Mutating an antibody Fv against a VapC family ribonuclease

The target is a VapC toxin family PIN domain ribonuclease from Candidatus Aerophobetes: MIFIDANIVMYAVGRPHRYKEACARIIVDISEGKIPTVTDCEILQEILYRYWYIRELEKGLQVFEDFQNLVPKIFPIGREDLIESAQILRENFPVSPRDALHVAVMRNNGVNSILSTDTHFDLIPRIQRKDPLTMSDESV

The starting Fv, numbered sequentially along each chain: VH: EVQLVESGGGLVQPGGSLRLSCAASGFNILLAETHWVRQAPGKGLEWVGAINPIKGTINYADSVKGRFTISADTSKNTAYLQMNSLRAEDTAVYYCARGISFGDLIFILYWGQGTLVTVSS VL: DIQMTQSPSSLSASVGDRVTITCRASQVINSRLAWYQQKPGKAPKLLIYAASTLFSGVPSRFSGSGSGTDFTLTISSLQPEDFATYYCQQYYSSLYTFGQGTKVEIK

Structure prediction before any mutation:
């Protein structure tokens, strides 16, 4: 099980970028069942917010619908996840409160890998970040 | 694994009708665009139309609009191409194909084996 | 309607040659372009999507480039199994269109 970060989705459908091609391939691979993926409800809100912020809400609503139909398991966010995220912030890892919440959801659900372009996840114990540029090696 | 299997092709007279079936396995047709593409003998590929069940859209090439109808039965994981008022120029191998539909990332991934439709008297 | 024009319509090449096929769209389609390979009597196979992304299992000798209106498929070292017809296809519009095809023949 691999947790999918919002940046994978946004690069896959965004303007030309060095991550776009790799992220688009990841979306295809997920749709084929080659990558068993999960995410959480905060990722869905993050997608809506980020597209709204850049004044592309119509696209954001489309991506929101497509992403939740693509990923078979989307964890809810509960009080226990927020409590765990606060504990992660006390551990003084260099993560934002939002990223700490994703880590908390991962921990509370036994998910140890995250697919993300954000290298700050490399600094978190027991979390293995998968870089989209090297994911071609997981075609098994 | 993703598979699409077309059936229902055959010989039909001009003005006749046929219904082609596209049985999908390895994916849910609700989560993808299903395309129909045809290829006349010795010719290139021609897109016929597509259904996107998520968005509730169906689009047709001008050459078949009004004569052909695309539908899907999600309980059978099957798409259909109803062809009416058939003409000789509709003679082709008909493929169904799975597209990905994700934001602006929309393209055709997998193709069936094709089924031959011959329209002649 | 977005027209896709491929060049050349056919070419002859030897095993080991570098082959370049171009595809031009009648309007900007960003990176919403795919390349397909078709052998006689067979269904087309996806090679490249998003203009330059290799589909799973496609040999690395295939590459795609371009954005906007001008796109290129390159085969860096042609192999015997690569003799086929190649099609580009836009998916920018809801009315999809293919190029007319490029036949790659053995010489």
């Amino acid at each position: 099980m691999i947790f999918i970060d919002a940046n994978i989705v946004m690069y896959a459908v965004g303007r030309p970028h060095r991550y776009k091609e790799a992220c688009a391939r990841i979306i295809v691979d997920i749709s084929e069942g080659k990558i068993p993926t999960v995410t959480d409800c905060e990722i869905l809100q993050e997608i809506l917010y980020r597209y709204w912020y850049i004044r592309e809400l119509e696209k954001g609503l489309q991506v929101f619908e497509d992403f939740q139909n693509l990923v078979p398991k989307i964890f809810p966010i509960g009080r226990e996840d927020l409590i765990e995220s606060a504990q992660i912030l006390r551990e003084n890892f260099p993560v934002s409160p939002r990223d700490a919440l994703h880590v908390a959801v991962m921990r509370n659900n036994g998910v140890n890998s995250i697919l993300s372009t954000d290298t700050h996840f490399d600094l978190i114990p027991r979390i293995q970040r998968k870089d989209p540029l090297t994911m071609s090696d997981e075609s098994v | 694994e993703v598979q699409l299997v077309e059936s229902g092709g055959g010989l039909v007279q001009p003005g006749g009708s046929l219904r082609l079936s596209c049985a999908a396995s390895g994916f849910n047709i609700l989560l993808a665009e299903t395309h129909w593409v045809r290829q006349a003998p010795g010719k290139g590929l021609e897109w016929v139309g597509a259904i996107n069940p998520i968005k509730g859209t169906i689009n047709y090439a001008d050459s078949v609009k009004g004569r052909f109808t695309i539908s899907a039965d999600t309980s059978k994981n099957t798409a259909y191409l109803q062809m009416n008022s058939l003409r000789a120029e509709d003679t082709a191998v008909y493929y169904c194909a799975r597209g990905i539909s994700f934001g602006d990332l929309i393209f055709i991934l997998y193709w069936g084996q094709g089924t031959l439709v011959t329209v002649s008297s | 309607d977005i027209q896709m024009t491929q060049s050349p319509s056919s070419l002859s090449a030897s095993v080991g040659d570098r082959v370049t096929i171009t595809c031009r769209a009648s309007q900007v389609i960003n990176s919403r372009l795919a390349w397909y390979q078709q052998k006689p009597g067979k269904a087309p196979k996806l090679l490249i999507y998003a203009a330059s992304t290799l589909f799973s299992g496609v040999p690395s000798r295939f590459s795609g480039s371009g954005s906007g209106t001008d796109f290129t498929l390159t085969i860096s070292s042609l192999q015997p199994e690569d003799f086929a017809t190649y099609y580009c296809q836009q998916y920018y519009s809801s009315l999809y269109t293919f190029g007319q095809g490029t036949k790659v023949e053995i010489k």

The structures and the effect of each mutation all come from computer prediction, not from measurement.

Round 1. Serine goes in place of VH Gly103, a CDR-H3 residue whose backbone hydrogen-bonds to target Asp66. Computed binding goes down, so the starting design remains the template. Serine keeps the backbone bond and adds contact with target Val13. A polar hydroxyl may be a poor neighbor for valine, but the contacts offer no clear explanation.

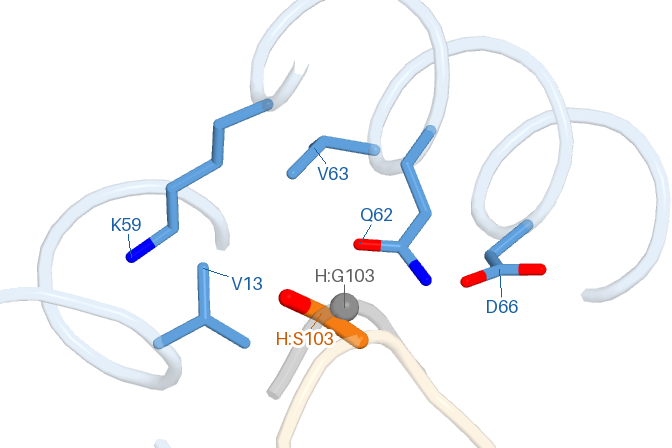
Serine in place of VH Gly103 near target Val13, Gln62 and Asp66, with the old residue gray, the new one orange and the target's residues blue. Only one of the repeated predictions is pictured each time, with dashes for its possible hydrogen bonds; the discussion ignores those that don't recur across predictions.

Round 2. Next is glycine in place of VH Ser101, which only grazes target Asp66. Predicted affinity falls sharply, and the mutation is dropped. The variant has no reliable docked position to inspect. Since serine contributes so little direct contact, it may be shaping CDR-H3, which glycine could make too flexible.

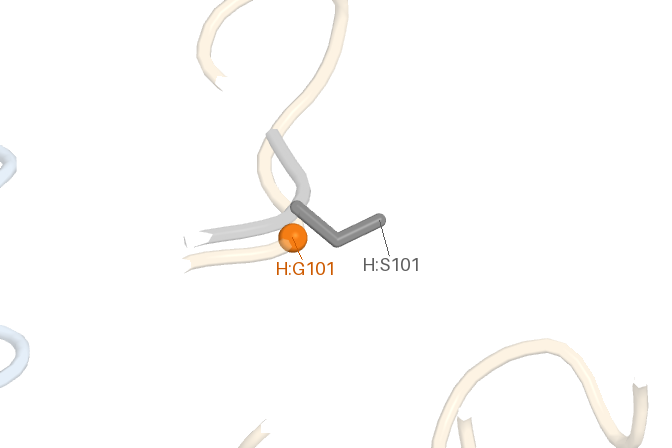
Glycine in place of VH Ser101, with no target residue near enough to show.

Round 3. In CDR-L1, aspartate goes in place of VL Asn30, which has no consistent contact with the target. This is predicted to stabilize the complex, and the variant becomes the template. Aspartate makes no lasting contact either, so any reason is a guess. One possibility is longer-range attraction to basic target residues such as Lys20.

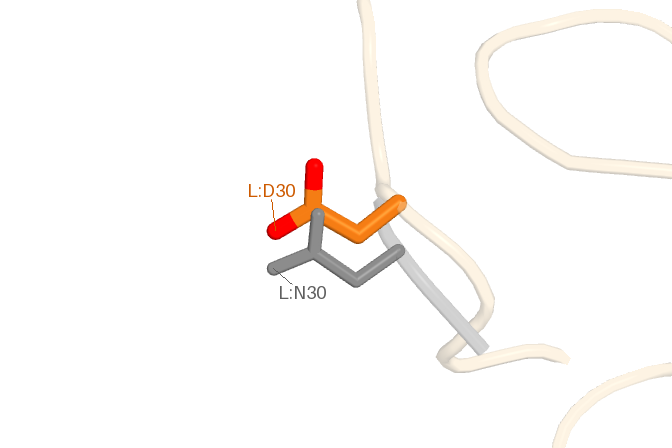
Aspartate in place of VL Asn30, with the old binder overlaid on the new pose and no target residue within drawing range.

Round 4. This round tries glutamate in place of VL Thr53, a CDR-L2 residue resting against target Lys20. Predicted affinity is essentially unchanged, and threonine stays. Glutamate also lies against Lys20, but forms no salt bridge despite the opposite charges. Elsewhere, VH Leu105 picks up target Val13 while VH Lys55 loses a salt bridge to target Asp66, changes that may offset each other.

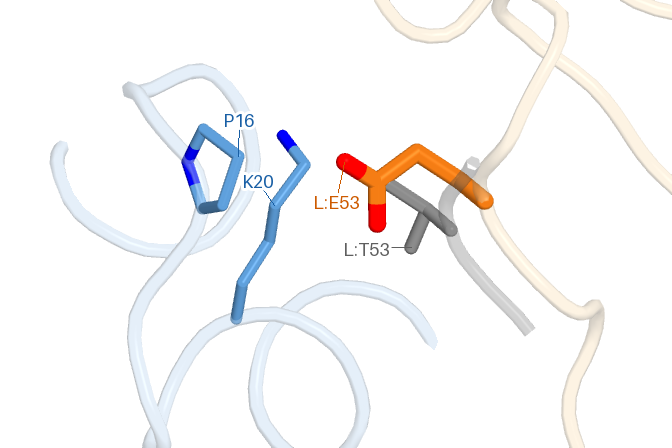
Glutamate in place of VL Thr53, beside target Pro16 and Lys20.

Round 5. Histidine goes in place of VH Phe102, whose ring nestles among target Val9, Val13, Ile27, Asp66, Phe67 and Leu70. The predicted effect is strongly negative, leaving the template as it was. No dependable binding arrangement emerges. The pocket is mostly hydrophobic, so a smaller, polar ring probably fills it poorly and pays a price for leaving water.

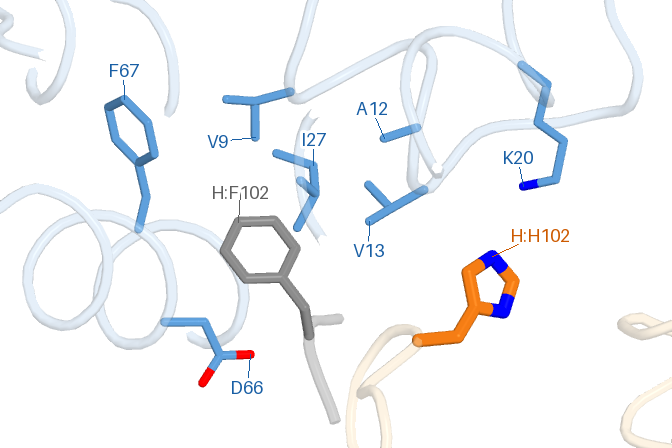
Histidine in place of VH Phe102, overlaid on the earlier design's pose among target Val9, Val13, Ile27 and Phe67.

Round 6. Now isoleucine goes in place of VL Thr53, the neighbor of target Lys20. Computed binding goes up, and isoleucine joins the template. The Fv shifts, bringing the new side chain against target Glu21 and Arg25, whose aliphatic stems may suit it better than they would threonine or glutamate. VH Ile100 gains contact with target Ser31, VL Tyr49 with target Val28, and VH Asp104 forms a salt bridge to target Lys20. In exchange, VH Arg98 gives up a hydrogen bond to target Ser31 and a salt bridge to target Glu32, which VH Val2 also leaves. The benefit may come from this reseating as a whole.

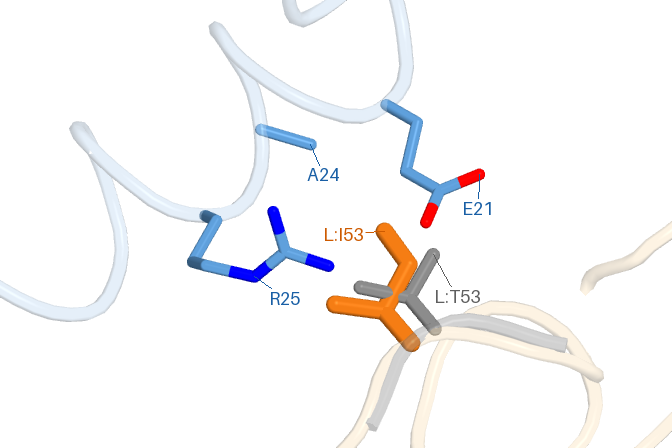
Isoleucine in place of VL Thr53 near target Glu21, Ala24 and Arg25, with the old binder overlaid on the new pose.

Round 7. Two CDR-L1 mutations arrive together: aspartate in place of VL Ser31 and glutamine in place of VL Arg32. Neither original residue touches the target consistently. The pair is predicted to boost binding, and both are carried forward. VL Asp31 forms a salt bridge with target Lys20 as VH Asp104 loses its own, while VL Gln32 stays out of contact. The VL Leu54 backbone also gains a hydrogen bond to target Arg25. A more negative loop plausibly suits the lysine, though neither mutation is tested alone.

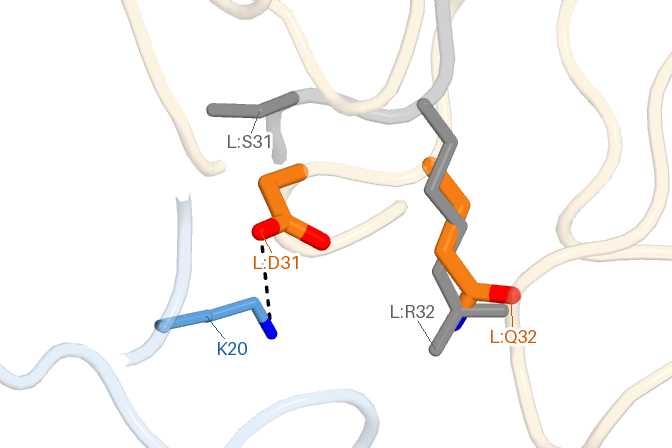
Aspartate in place of VL Ser31 and glutamine in place of VL Arg32, shown with target Lys20.

Round 8. This round combines isoleucine in place of VH Thr57, isoleucine in place of VH Asp104, and arginine in place of VL Tyr96. Of the originals, only the aspartate reaches the target, brushing its Ala12, Val13 and Lys20. Predicted affinity rises, and all three enter the template. VH Ile104 settles against target Val13, the other two remain out of contact, and VH Lys55 gains contact with target Glu65. Trading an unpaired charge for a hydrophobic group beside valine is a plausible reason, but the credit belongs to the set.

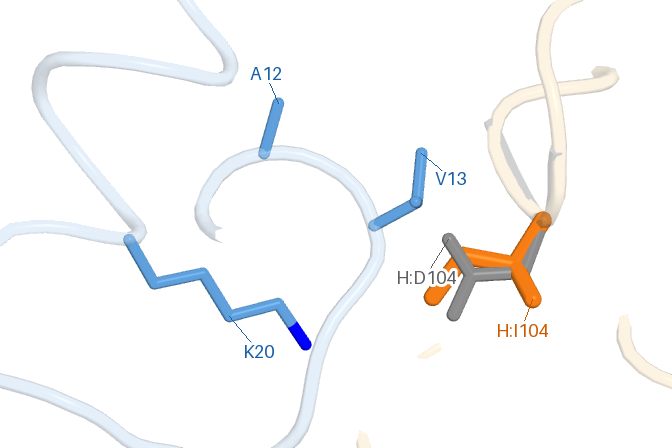
Isoleucine in place of VH Asp104, next to target Ala12, Val13 and Lys20.

Round 9. Phenylalanine goes in place of VH Leu109, which lightly touches target Val28 and Ser31. The mutation is predicted to destabilize the complex severely and is set aside. The ring lies against target Glu32. It may crowd the base of CDR-H3 or sit badly beside the carboxylate, although that contact hardly accounts for so large a drop.

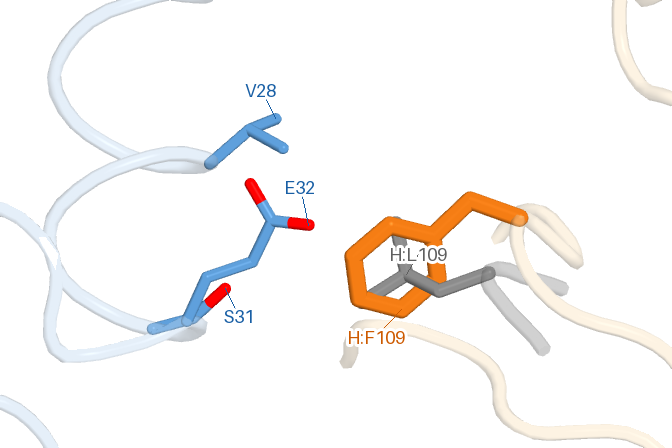
Phenylalanine in place of VH Leu109, near target Val28, Ser31 and Glu32.

Round 10. Here leucine goes in place of VH Phe102, the occupant of the target's hydrophobic pocket. Computed binding goes down steeply, so phenylalanine stays. Leucine meets most of the same residues but misses target Leu70, and VH Leu105 comes away from target Ala24 and Ile27. New contacts, VL Ile53 with target Arg25 and VL Phe55 with target Val28, apparently fail to compensate. Hydrophobicity seems insufficient without the ring's reach and flat shape.

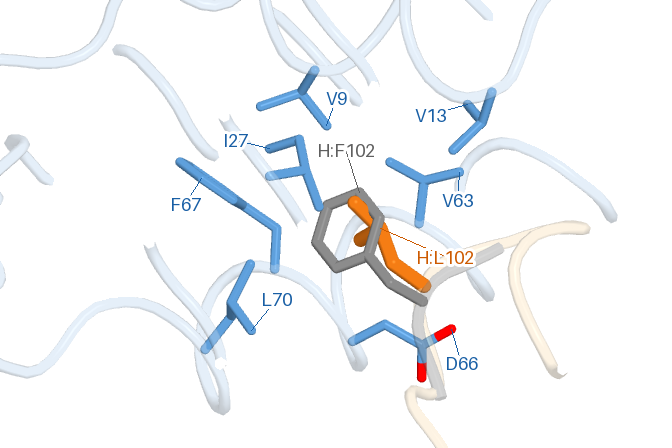
Leucine in place of VH Phe102, among target Val9, Val13, Ile27, Phe67 and Leu70.

Round 11. The next mutation is tryptophan in place of VH Phe102, in the same pocket. It is predicted to diminish binding greatly and is not kept. The indole hydrogen-bonds to the backbone of target Asp66 but loses target Phe67, and VH Ile104 parts from target Val13. Together with histidine and leucine, this suggests a pocket closely matched to phenylalanine in size, shape and polarity.

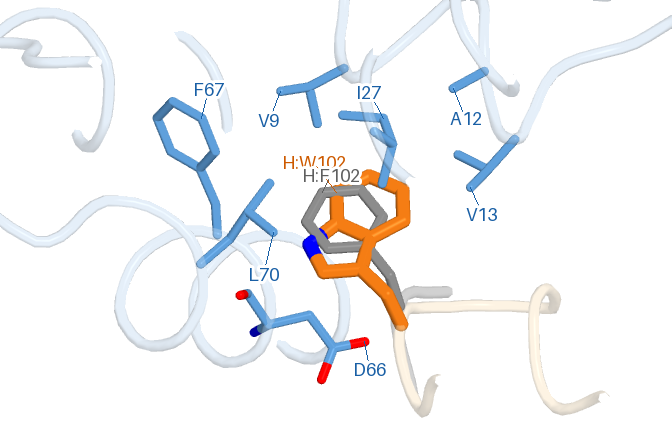
Tryptophan in place of VH Phe102, among target Val9, Val13, Ile27, Asp66 and Phe67.

Round 12. In CDR-H1, threonine goes in place of VH Asn28, which has no regular partner on the target. The predicted effect is neutral, and the template stands. Threonine finds no partner either, as might be expected for a polar swap outside the interface.

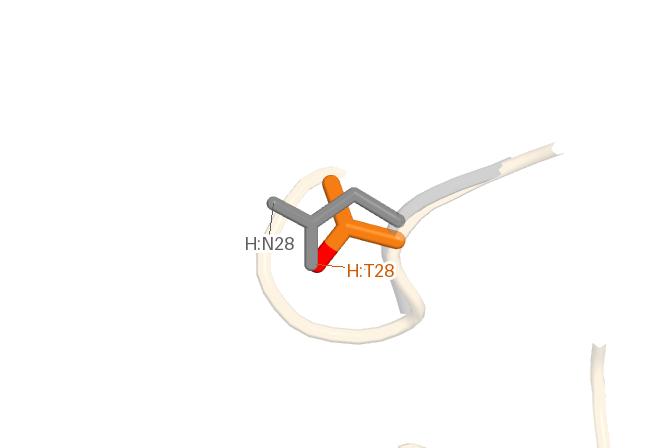
Threonine in place of VH Asn28, with no target residue close enough to appear.

Round 13. The mutations are arginine in place of VH Gly103, isoleucine in place of VH Phe107, and phenylalanine in place of VL Leu54. Beforehand, the glycine and leucine backbones bond to target Asp66 and Arg25 respectively, and VH Phe107 skims target Val28. Predicted affinity falls a long way, and none is retained. Both backbone bonds survive, but arginine adds no salt bridge and VH Ile107 is out of contact. VH Ile104 gains target Lys59 and Gln62, while VH Ile100 loses target Val28 and VL Phe55 loses target Glu32. Looser packing around Val28 may be the problem, but no single mutation can be blamed.

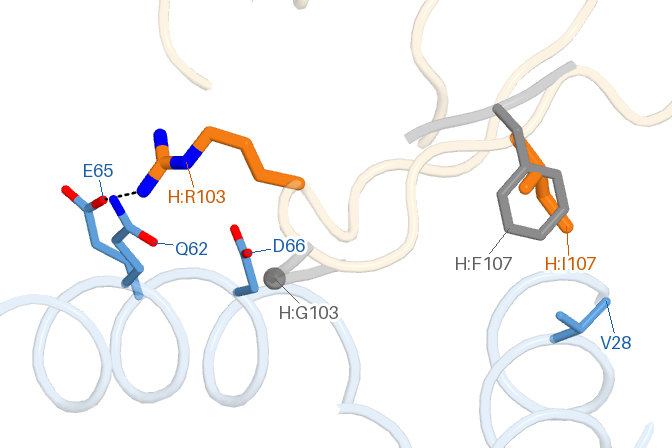
Arginine in place of VH Gly103 and isoleucine in place of VH Phe107, with target Val28, Gln62, Glu65 and Asp66 and the old binder overlaid on the new pose.

Round 14. Leucine goes in place of VH Gly103, the backbone partner of target Asp66, along with proline in place of VH Ile106, which makes no stable contact. Computed binding holds about level, so the template is unchanged. Leucine keeps the backbone bond and spreads over target Val13, Lys59, Gln62, Val63 and Asp66, while proline remains clear of the target. VH Phe107 also gains target Val28, and VH Leu109 gains target Glu32. A side chain can evidently fit at VH 103, at least alongside this proline, but loop strain might cancel the extra packing.

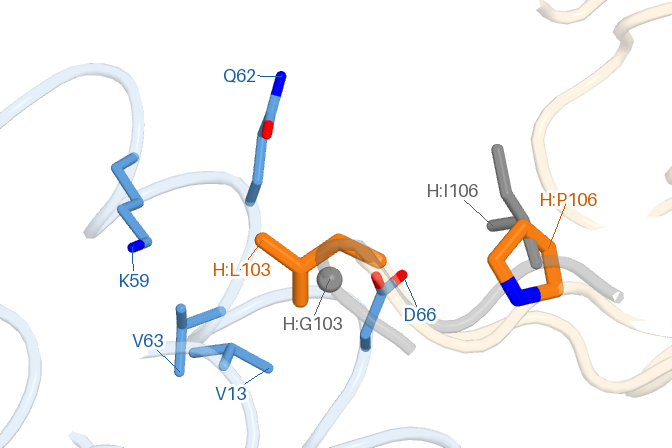
Leucine in place of VH Gly103 and proline in place of VH Ile106, shown with target Val13, Lys59, Gln62, Val63 and Asp66.

Round 15. Tyrosine goes in place of VL Phe55, which leans on target Glu32. Predicted affinity hardly moves, and phenylalanine is retained. Tyrosine preserves the packing and adds a hydrogen bond to Glu32, which may merely replace bonds that both groups would make with water.

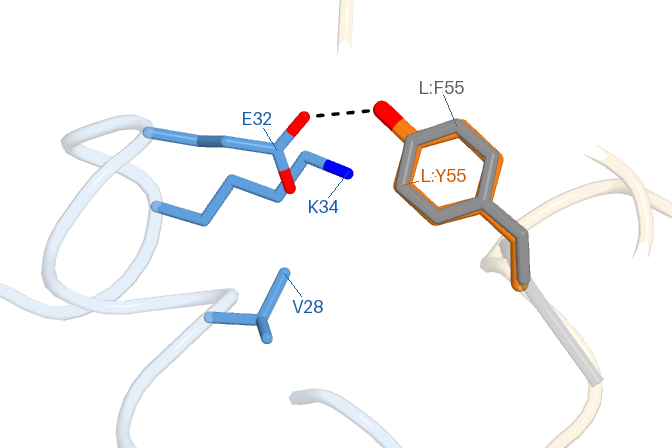
Tyrosine in place of VL Phe55, near target Val28, Glu32 and Lys34.

The best design overall is the template from round 8, with a confidently modelled interface and predicted binding far above the starting design's. It carries Ile57 and Ile104 in VH, and Asp30, Asp31, Gln32, Ile53 and Arg96 in VL.

Its sequence is: VH: EVQLVESGGGLVQPGGSLRLSCAASGFNILLAETHWVRQAPGKGLEWVGAINPIKGIINYADSVKGRFTISADTSKNTAYLQMNSLRAEDTAVYYCARGISFGILIFILYWGQGTLVTVSS VL: DIQMTQSPSSLSASVGDRVTITCRASQVIDDQLAWYQQKPGKAPKLLIYAASILFSGVPSRFSGSGSGTDFTLTISSLQPEDFATYYCQQYYSSLRTFGQGTKVEIK

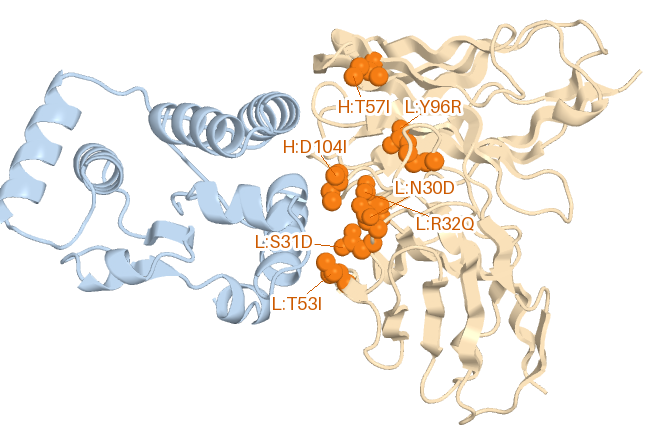
The whole final complex, with the target pale blue, the binder pale orange and side chains that differ from the start as orange spheres.

For this target, the predictions favor a hydrophobic CDR-H3 centered on VH Phe102, which fills the pocket formed by target Val9, Val13, Ile27, Phe67 and Leu70. Aliphatic side chains at VH 100, 104 and 105 cover target Val13, Ala24, Ile27 and Val28, while the VH 103 backbone bonds to target Asp66.

Around that core, they favor an acidic CDR-L1 with VL Asp31 facing target Lys20, and isoleucine at VL 53 against target Glu21. The best model also pairs VH Lys55 with target Asp66, bonds VH Arg98 to the backbone of target Ser31, and places the aromatic VH Tyr110 and VL Phe55 against target Glu32.

They argue against histidine, leucine or tryptophan at VH 102, glycine at VH 101, serine at VH 103 and phenylalanine at VH 109. Extra contacts alone are a poor guide, since several variants add packing or a hydrogen bond with no predicted gain.